The starting design is an antibody Fv modelled against the probable DNA replication complex GINS protein PSF1 (gins1) of Dictyostelium discoideum.

Target: MFTKTAIELIKELRGTDSIPHYNDTSIKATIDEMIALYEDLIKTITEHKEQKKEPFYLQHAITFHNSINRDKRCILAYLNERLNRIKEYRWSSGQSLLPDQLKERLSQNEIQFFSEYDKILTEYNSKVGLDLTIDPQPPKELYIEVRVIKELGEVVLNSGCTVNLNLNTTHFLKRSDITNLVKNGSLEHII

Starting design: VH: QVQLVQSGAEVKKPGASVKVSCKAFGYTFTGYYMHWVRQAPGQGLEWVGWIYPNSGGTKYAQKFQGRVTMTRDTSISTAYMELSRLRSDDTAVYYCARLGDTYRSSGFYFDYWGQGTMVTVSS VL: DIQMTQSPSSVSASVGDRVTIACRASQSISNYLNWYQQRPGKAPQLLIYAASSLQSGVPSRFSGSGSGTDFTLTINSLQPEDFATYYCQQYYSTPYTFGGGTKLEIK

A model of the two together, with the target as the first chain:
Amino acid sequence: MFTKTAIELIKELRGTDSIPHYNDTSIKATIDEMIALYEDLIKTITEHKEQKKEPFYLQHAITFHNSINRDKRCILAYLNERLNRIKEYRWSSGQSLLPDQLKERLSQNEIQFFSEYDKILTEYNSKVGLDLTIDPQPPKELYIEVRVIKELGEVVLNSGCTVNLNLNTTHFLKRSDITNLVKNGSLEHII
Amino acid sequence: QVQLVQSGAEVKKPGASVKVSCKAFGYTFTGYYMHWVRQAPGQGLEWVGWIYPNSGGTKYAQKFQGRVTMTRDTSISTAYMELSRLRSDDTAVYYCARLGDTYRSSGFYFDYWGQGTMVTVSS
Amino acid sequence: DIQMTQSPSSVSASVGDRVTIACRASQSISNYLNWYQQRPGKAPQLLIYAASSLQSGVPSRFSGSGSGTDFTLTINSLQPEDFATYYCQQYYSTPYTFGGGTKLEIK
């Protein structure tokens, strides 16, 4: 039946947690099927153009069209999943070099893709490293629990929100909004 | 559970051939490379080559090129290594080993090994 | 071919000791190095991959370090089950090659 070879490409990927050898043979076979289906589709349309269009002939054309689209989607999914795995390998390995075993599994275009992806990632890491040389603030909890030590009443926080900080009340507030109040002793961080 | 079971020990004369089998259990046989590694008595490990069961493609260490043939039968999940024109220095334990590689961990390592097949070449 | 030189060839040590095994590649292999443990009569078992990554189920007393050409396996606080032969193996380029092995013996 149509699309069997294309489905087997997808099954190959699902059967492993590795990057299998690029299945050039099955890709070519699937493309050949798509070409044959396209020729059959054109023949069907052409033969019925001069005749009364019946639902039966239209159903054949729809079947060929849908089979072509399924083959296309399977090939694209296969290729895209392989590229996703190549990207993930670059992240997990941290290495700009492919070992021979992996390199032999990739198509020429996939090897080129890895090279370009490596260049992009290396440039990004350099920029992130340059940005990280700016004096970073200590890591923060996003929100912390605090107790009011000094009566402050109604306070407008850095975020623009207004809160009532009455003596001995406890609040769950964004650390960035209250850092100065904790430092000056008006609020006490409850651990 | 992944397991590799190899054929039994063999005694051969110089000039003969030996064919060692490795039957795979508990995983998709066609999805992983199968390697062969040998170890002479009291010595280290030596890589022989690999087969990719899906395609039947092979690669051999140059030392064995022309003397080794790796094949498989995907219907019974079995890999084979045949070594011809045996010499006394081919006496070794021959292991099949699955290449465990995952794109998530960057590792390329032999994660499961067969029990080994002793091949003795003596006159 | 990439040659792997392993030293020492044997070590005699006691339970609780710290042992260090060195492995040198004849050319840079990045971090594409594995460490295997082999007990007598058994197939090798993976300990470390990618020079320093610990395989699942391997005790934390094992650690690996190095990159390029020089690599080290360290075993902290030796246990009785650690007395075996240890092999490094490069996987950067075929033929894959192993070090000559380091036999770790009980003193």
């Amino acid at each position: 039946m149509f699309t069997k070879t294309a489905i087997e490409l997808i099954k190959e990927l699902r059967g492993t947690d590795s990057i299998p050898h690029y299945n050039d043979t099955s890709i070519k076979a699937t493309i050949d099927e798509m070409i044959a289906l396209y020729e059959d589709l054109i023949k069907t349309i052409t033969e019925h153009k001069e005749q009364k269009k019946e639902p039966f002939y239209l159903q054949h054309a729809i079947t060929f069209h849908n089979s072509i689209n399924r083959d296309k989607r399977c090939i694209l999914a296969y290729l895209n999943e392989r590229l996703n795995r190549i990207k993930e390998y670059r992240w997990s390995s941290g290495q700009s070099l492919l070992p021979d075993q992996l390199k032999e599994r990739l198509s020429q275009n996939e090897i080129q893709f890895f090279s370009e992806y490596d260049k992009i990632l290396t440039e990004y890491n350099s920029k992130v490293g340059l940005d990280l040389t700016i004096d970073p603030q200590p890591p923060k909890e996003l929100y912390i629990e605090v107790r009011v030590i000094k009566e402050l009443g109604e306070v407008v926080l850095n975020s623009g929100c207004t809160v009532n900080l009455n003596l001995n009340t406890t609040h769950f507030l964004k650390r960035s909004d209250i850092t100065n109040l904790v430092k000056n002793g008006s609020l006490e961080h409850i651990i | 559970q992944v397991q590799l079971v190899q054929s039994g020990a063999e005694v051969k004369k110089p000039g003969a051939s030996v064919k060692v089998s490795c039957k795979a259990f508990g995983y998709t046989f066609t999805g992983y490379y199968m390697h062969w590694v040998r170890q002479a008595p009291g010595q280290g490990l030596e890589w022989v080559g690999w087969i990719y069961p899906n395609s039947g493609g092979t690669k051999y260490a140059q030392k064995f090129q022309g003397r080794v043939t790796m094949t498989r039968d995907t219907s019974i999940s079995t890999a084979y290594m045949e070594l011809s024109r045996l010499r006394s220095d081919d006496t070794a334990v021959y292991y099949c080993a699955r290449l465990g590689d995952t794109y998530r961990s960057s590792g390329f390592y032999f994660d499961y090994w067969g029990q080994g097949t002793m091949v003795t070449v003596s006159s | 071919d990439i040659q792997m030189t392993q030293s020492p060839s044997s070590v005699s040590a006691s339970v609780g000791d710290r042992v260090t095994i060195a492995c040198r590649a004849s050319q840079s292999i990045s971090n594409y190095l594995n460490w295997y443990q082999q007990r007598p009569g058994k197939a090798p078992q993976l300990l470390i991959y990618a020079a320093s990554s610990l395989q699942s189920g391997v005790p934390s007393r094992f650690s690996g370090s190095g990159s390029g050409t020089d690599f080290t396996l360290t075993i902290n606080s030796l246990q009785p089950e650690d007395f075996a032969t240890y092999y490094c193996q490069q996987y950067y380029s075929t033929p894959y090659t192993f070090g000559g092995g380091t036999k770790l013996e009980i003193k």

All structures here, and all changes in binding, come from a model's assessment of each interface and not from measurement. Numbering is sequential along each chain. Binder residues are marked VH or VL, and unmarked residues are the target's.

CDR-H3 spans two patches: VH Thr102, VH Tyr103 and VH Arg104 meet the target loop at Asp17, while VH Phe108 rests among Tyr89, Pro99, Gln101 and Leu102. The VL loops follow the stretch from Gln95 to Gln101. This is the first working design.

## Mutant 1: VH 102 and 109

Serine goes in place of VH Thr102, which lies against Asp17 and hydrogen-bonds to its backbone, and proline in place of VH Tyr109, which has no stable target contact. The pair is predicted to be very harmful. No reliable pose emerges, so there are no contacts to explain it. Proline may distort CDR-H3, but its effect is not isolated.

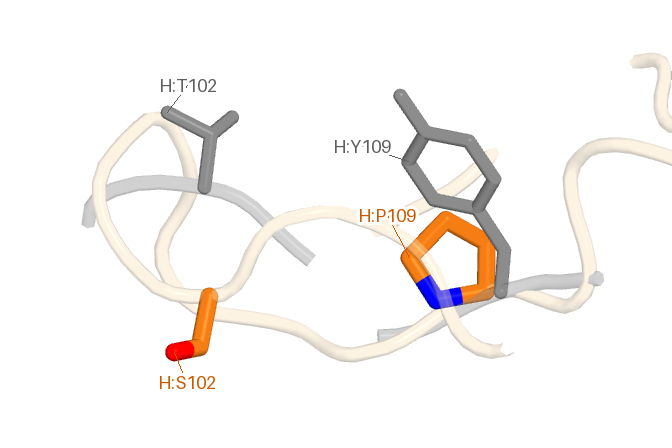
Serine at VH 102 and proline at VH 109 (orange), with the old side chains (gray) overlaid on the new pose and no target residue (otherwise blue) near enough to draw. The close-ups each come from a single predicted structure, whose polar contacts are dashed; the discussion ignores those that don't recur across predictions.

## Mutant 2: VH 108

The only mutation is methionine in place of VH Phe108, whose ring touches Tyr89, Pro99, Gln101 and Leu102. It is predicted to be helpful and joins the working design. Methionine keeps only Gln101 and Leu102, and VL Tyr96 trades its hydrogen bond to Gln101 for packing. A flexible chain may settle more easily here, though the contacts do not explain the gain.

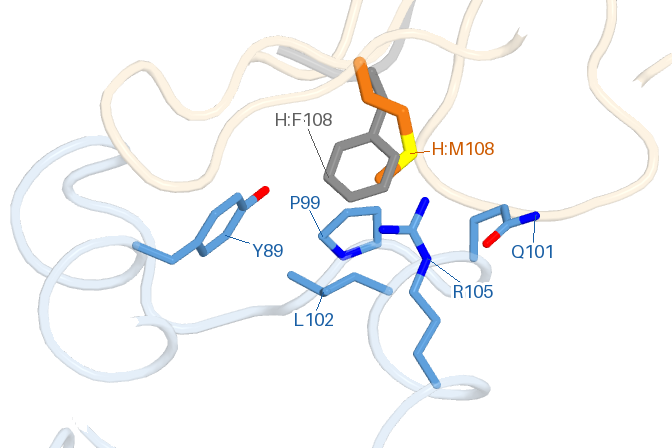
Methionine in place of VH Phe108, with Tyr89, Pro99, Gln101 and Leu102.

## Mutant 3: VH 52, 102 and 108

This mutant has histidine in place of VH Tyr52, which leans on His21, serine in place of VH Thr102 at Asp17, and phenylalanine in place of VH Met108 at Gln101 and Leu102. Together they are predicted to be very harmful. Each new residue keeps those partners, but the pose shifts and VH Tyr103 loses a backbone hydrogen bond with Tyr89. The smaller, more polar histidine may support His21 less well, although the three effects cannot be separated.

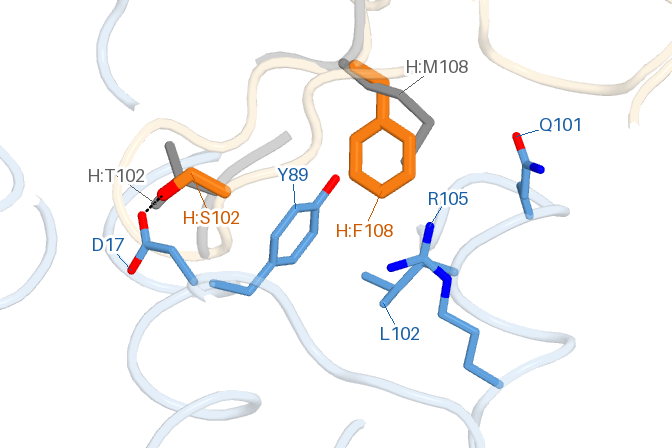
Phenylalanine at VH 108 and serine at VH 102, old binder overlaid, with Asp17, Gln101 and Leu102.

## Mutant 4: VH 102 and 108, VL 28

Serine in place of VH Thr102 and phenylalanine in place of VH Met108 now come with aspartate in place of VL Ser28, which has no regular partner. The prediction is that the set is slightly harmful. Serine hydrogen-bonds to both the backbone and side chain of Asp17, phenylalanine regains Tyr89 and Pro99, and the aspartate stays unpaired. Losing the backbone bond between VH Tyr103 and Tyr89 may offset these gains.

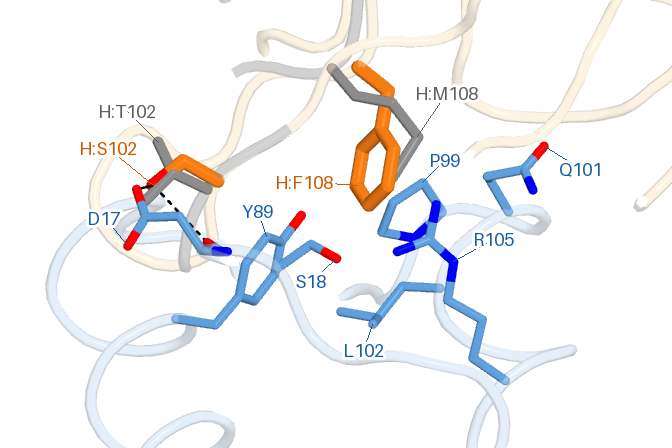
Phenylalanine at VH 108 and serine at VH 102, with Asp17, Tyr89 and Pro99.

## Mutant 5: VH 102 and 108

Asparagine in place of VH Thr102, the neighbour of Asp17, accompanies phenylalanine in place of VH Met108. The combination is predicted to be harmless but no better, and is not kept. Asparagine lets go of the target, while phenylalanine adds Tyr89, Pro99 and Arg105. Glu104 loses its salt bridge with VH Lys59 but gains hydrogen bonds from VH Tyr33 and VH Trp50, so the changes may cancel.

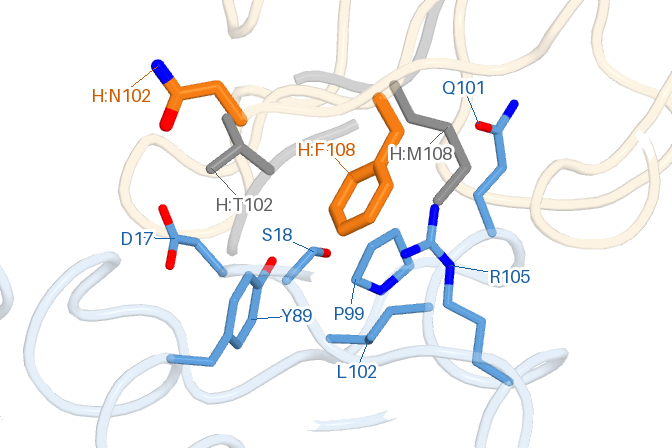
Phenylalanine at VH 108 and asparagine at VH 102, with Asp17, Tyr89 and Arg105.

## Mutant 6: VH 28, 102 and 108

Serine goes in place of VH Thr28, which only grazes Gly15, alongside serine in place of VH Thr102 and phenylalanine in place of VH Met108. This is predicted to be neutral, leaving the working design unchanged. VH Ser28 has no lasting contact, and the other two sit as in mutant 4. The brush with Gly15 probably matters little.

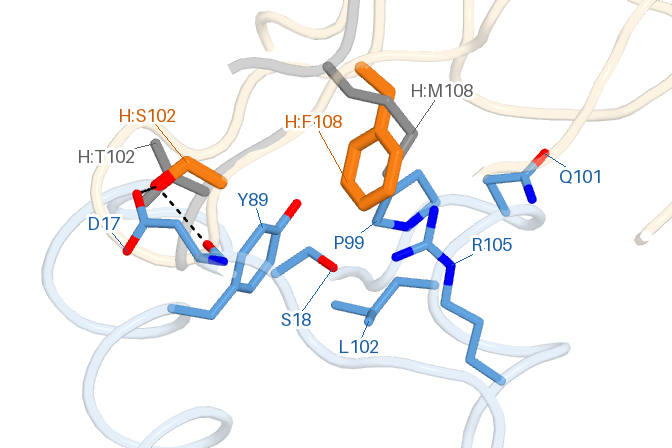
Phenylalanine at VH 108 and serine at VH 102, near Asp17, Ser18, Tyr89 and Gln101.

## Mutant 7: VH 102 and 108, VL 30

Threonine in place of VL Ser30, which just reaches Gln95, joins serine in place of VH Thr102 and phenylalanine in place of VH Met108. Predicted to be slightly helpful as a set, all three are carried forward. Threonine sits against Gln95, and the VH pair makes the same contacts as in mutants 4 and 6. That comparison suggests a benefit from threonine's extra methyl group, without strictly isolating it.

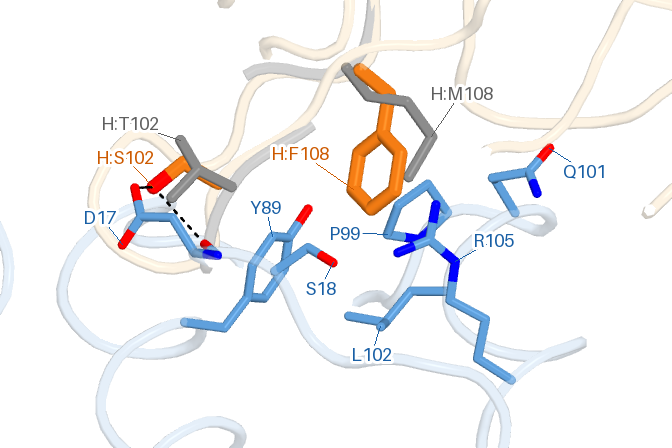
Phenylalanine at VH 108 and serine at VH 102, old binder overlaid, with Asp17, Tyr89 and Pro99.

## Mutant 8: VL 30

Aspartate goes in place of VL Thr30, which rests on Gln95. The mutation is predicted to be harmful. Aspartate still touches Gln95, so the cost probably lies in its chemistry: a carboxylate is harder to shield from water than threonine's partly nonpolar side chain.

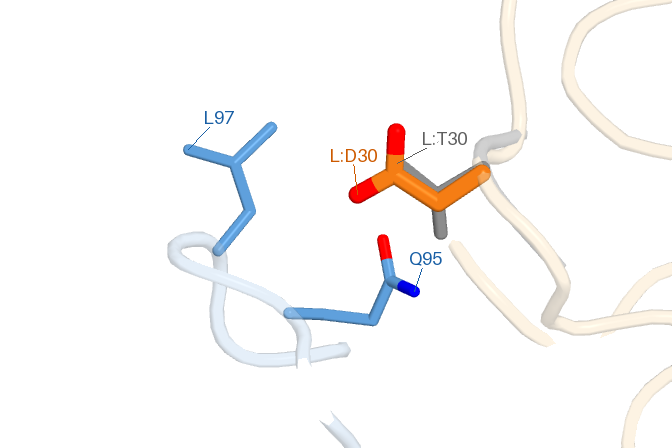
Aspartate in place of VL Thr30, old binder overlaid, with Gln95 and Leu97.

## Mutant 9: VH 107, VL 30

Alanine in place of VH Gly107, which has no consistent target contact, is paired with serine in place of VL Thr30 at Gln95. The two are predicted to be harmful together. Serine still meets Gln95 and alanine finds no partner, but the pose moves and VH Arg104 loses a salt bridge with Glu88. Either glycine's backbone freedom or threonine's methyl group may be missed.

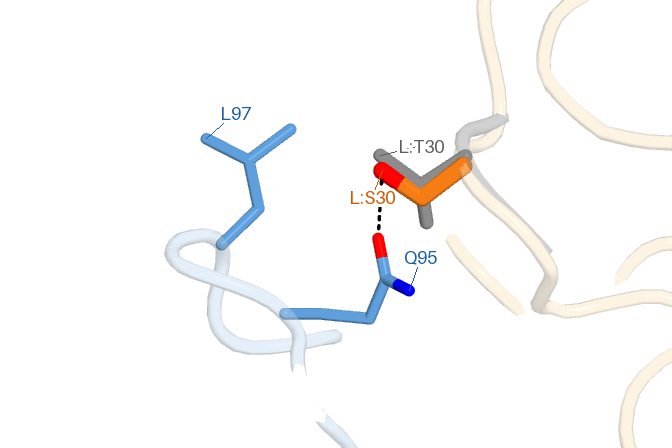
Serine in place of VL Thr30, old binder overlaid, with Gln95 and Leu97.

## Mutant 10: VH 100, VL 94 and 96

Valine goes in place of VH Gly100, which has no firm contact, tyrosine in place of VL Thr94, which hydrogen-bonds to Asp100, and tryptophan in place of VL Tyr96, now only skimming Asp100 and Gln101. The trio is predicted to be helpful and enters the working design.

VL Tyr94 keeps the backbone bond to Asp100, lies across Asp100, Gln101 and Glu104, and hydrogen-bonds to Glu104. VL Trp96 presses on Gln101, while the valine stays off the target. Larger rings covering this helix plausibly outweigh the VH contacts lost with His21, Gln101 and the Asp17 backbone, though no single mutation can be credited.

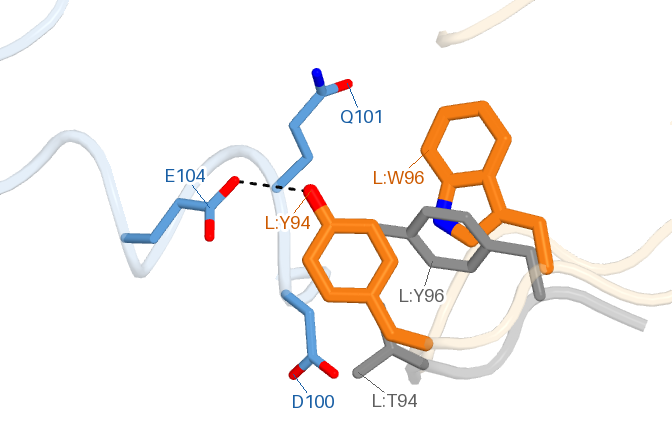
Tyrosine at VL 94 and tryptophan at VL 96, with Asp100, Gln101 and Glu104.

## Mutant 11: VH 106

Alanine stands in place of VH Ser106, which nestles against Tyr89, Ser92 and Ser93. Removing the hydroxyl is predicted to be harmless, with no gain to carry forward. Alanine keeps the same neighbours, suggesting that the fit of a small side chain matters more here than polarity.

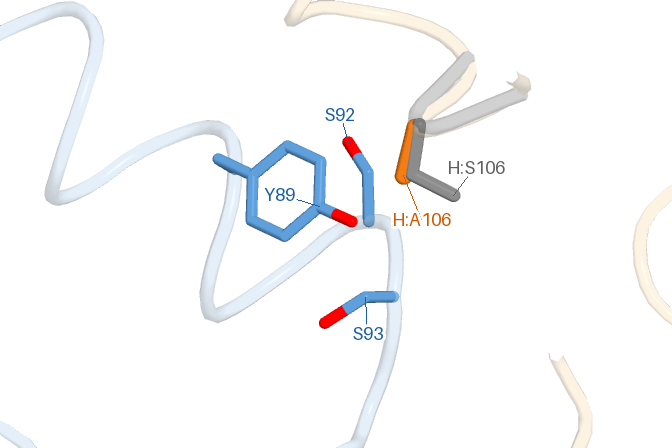
Alanine in place of VH Ser106, with Tyr89, Ser92 and Ser93.

## Mutant 12: VH 106, VL 28 and 30

Alanine in place of VH Ser106 returns, with aspartate in place of the unpaired VL Ser28 and glycine in place of VL Thr30, which now touches Gln95 and Leu97. The net effect is predicted to be neutral, and none is kept. Alanine sits as before, aspartate grazes Leu97, and glycine only skims both of threonine's partners. A regained bond from VH Ser102 to the Asp17 backbone may help compensate.

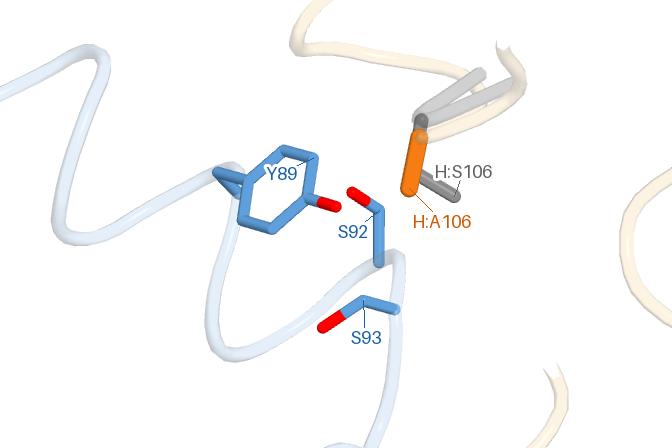
Alanine in place of VH Ser106, old binder overlaid, with Tyr89, Ser92 and Ser93.

## Mutant 13: VH 99, VL 28

Glutamine goes in place of VH Leu99, at the fringe of Gln101 and Arg105, and aspartate again in place of VL Ser28. These are predicted to be harmless without improving the working design. Glutamine hydrogen-bonds to Gln101, and the aspartate has no stable partner. The new bond may only repay the cost of taking an amide out of water.

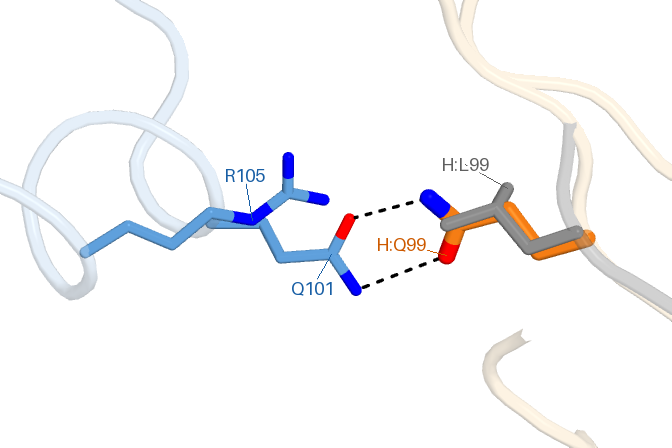
Glutamine in place of VH Leu99, with Gln101 and Arg105.

## Mutant 14: VH 105, VL 30 and 50

This mutant has asparagine in place of VH Ser105, which brushes Ser92, glycine in place of VL Thr30 at Gln95 and Leu97, and arginine in place of VL Ala50, which lacks a partner. It is predicted to be neutral and is set aside. All three new residues touch the target only faintly. New hydrogen bonds from VH Asp101 to Ser18 and from VH Ser106 to the Ser93 backbone may balance the lost packing.

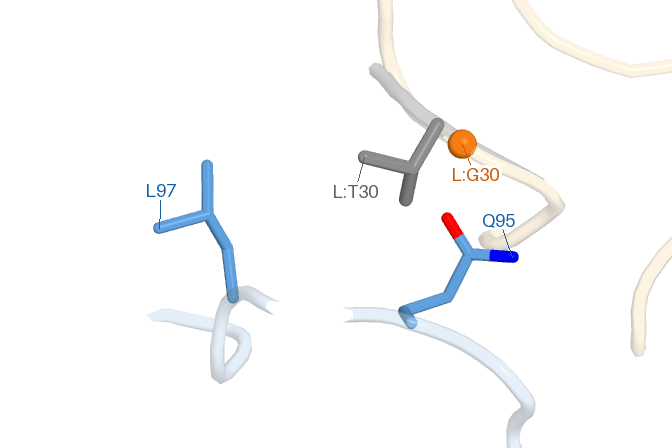
Glycine in place of VL Thr30, with Gln95 and Leu97.

## Mutant 15: VH 33, VL 31

Tryptophan goes in place of VH Tyr33, which lies on Gln101 and Arg105, and leucine in place of VL Asn31, which lies on Gln95. The result is predicted to be harmful. Leucine retains Gln95, tryptophan keeps Arg105 but exchanges Gln101 for His21, and VH Tyr103 loses its backbone bond with Asp17. The bulkier ring may disturb CDR-H3, or leucine may suit polar Gln95 poorly.

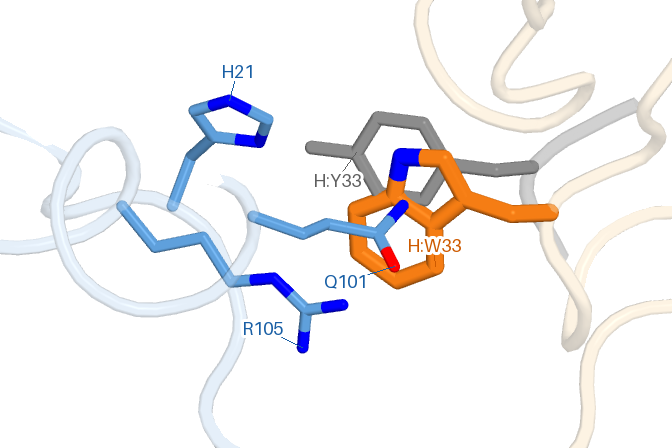
Tryptophan in place of VH Tyr33, with His21, Gln101 and Arg105.

## The final design and what the target wants

Mutant 10 is the best overall, with predicted binding far better than the start's. It carries VH Val100, VH Ser102, VL Thr30, VL Tyr94 and VL Trp96, with VH 108 back to phenylalanine.

Final design: VH: QVQLVQSGAEVKKPGASVKVSCKAFGYTFTGYYMHWVRQAPGQGLEWVGWIYPNSGGTKYAQKFQGRVTMTRDTSISTAYMELSRLRSDDTAVYYCARLVDSYRSSGFYFDYWGQGTMVTVSS VL: DIQMTQSPSSVSASVGDRVTIACRASQSITNYLNWYQQRPGKAPQLLIYAASSLQSGVPSRFSGSGSGTDFTLTINSLQPEDFATYYCQQYYSYPWTFGGGTKLEIK

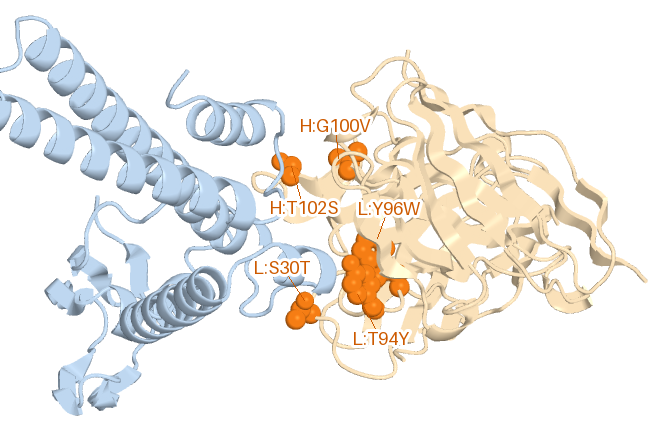
The final complex, with the target pale blue, the binder pale orange and side chains that differ from the start as orange spheres.

The predictions favor aromatic cover over the helix from Asp100 to Arg105, supplied by VL Tyr94, VL Trp96 and VH Tyr33, with hydrophobic phenylalanine or methionine at VH 108. Complementary charges complete this patch: VH Lys59 pairs with Glu104, and VH Asp101 with Arg105. VH Tyr103 and VH Arg104 hold the Asp17 loop, and VL Tyr32 and VL Tyr92 line the loop around Leu97, though these last six positions are never varied.

Small side chains fit at VH 106. At VL 30 the predictions favor threonine, tolerate glycine in combination, and argue against aspartate. They also counsel caution with proline at VH 109, histidine at VH 52, alanine at VH 107, tryptophan at VH 33 and leucine at VL 31, each seen only within a combination predicted to be harmful.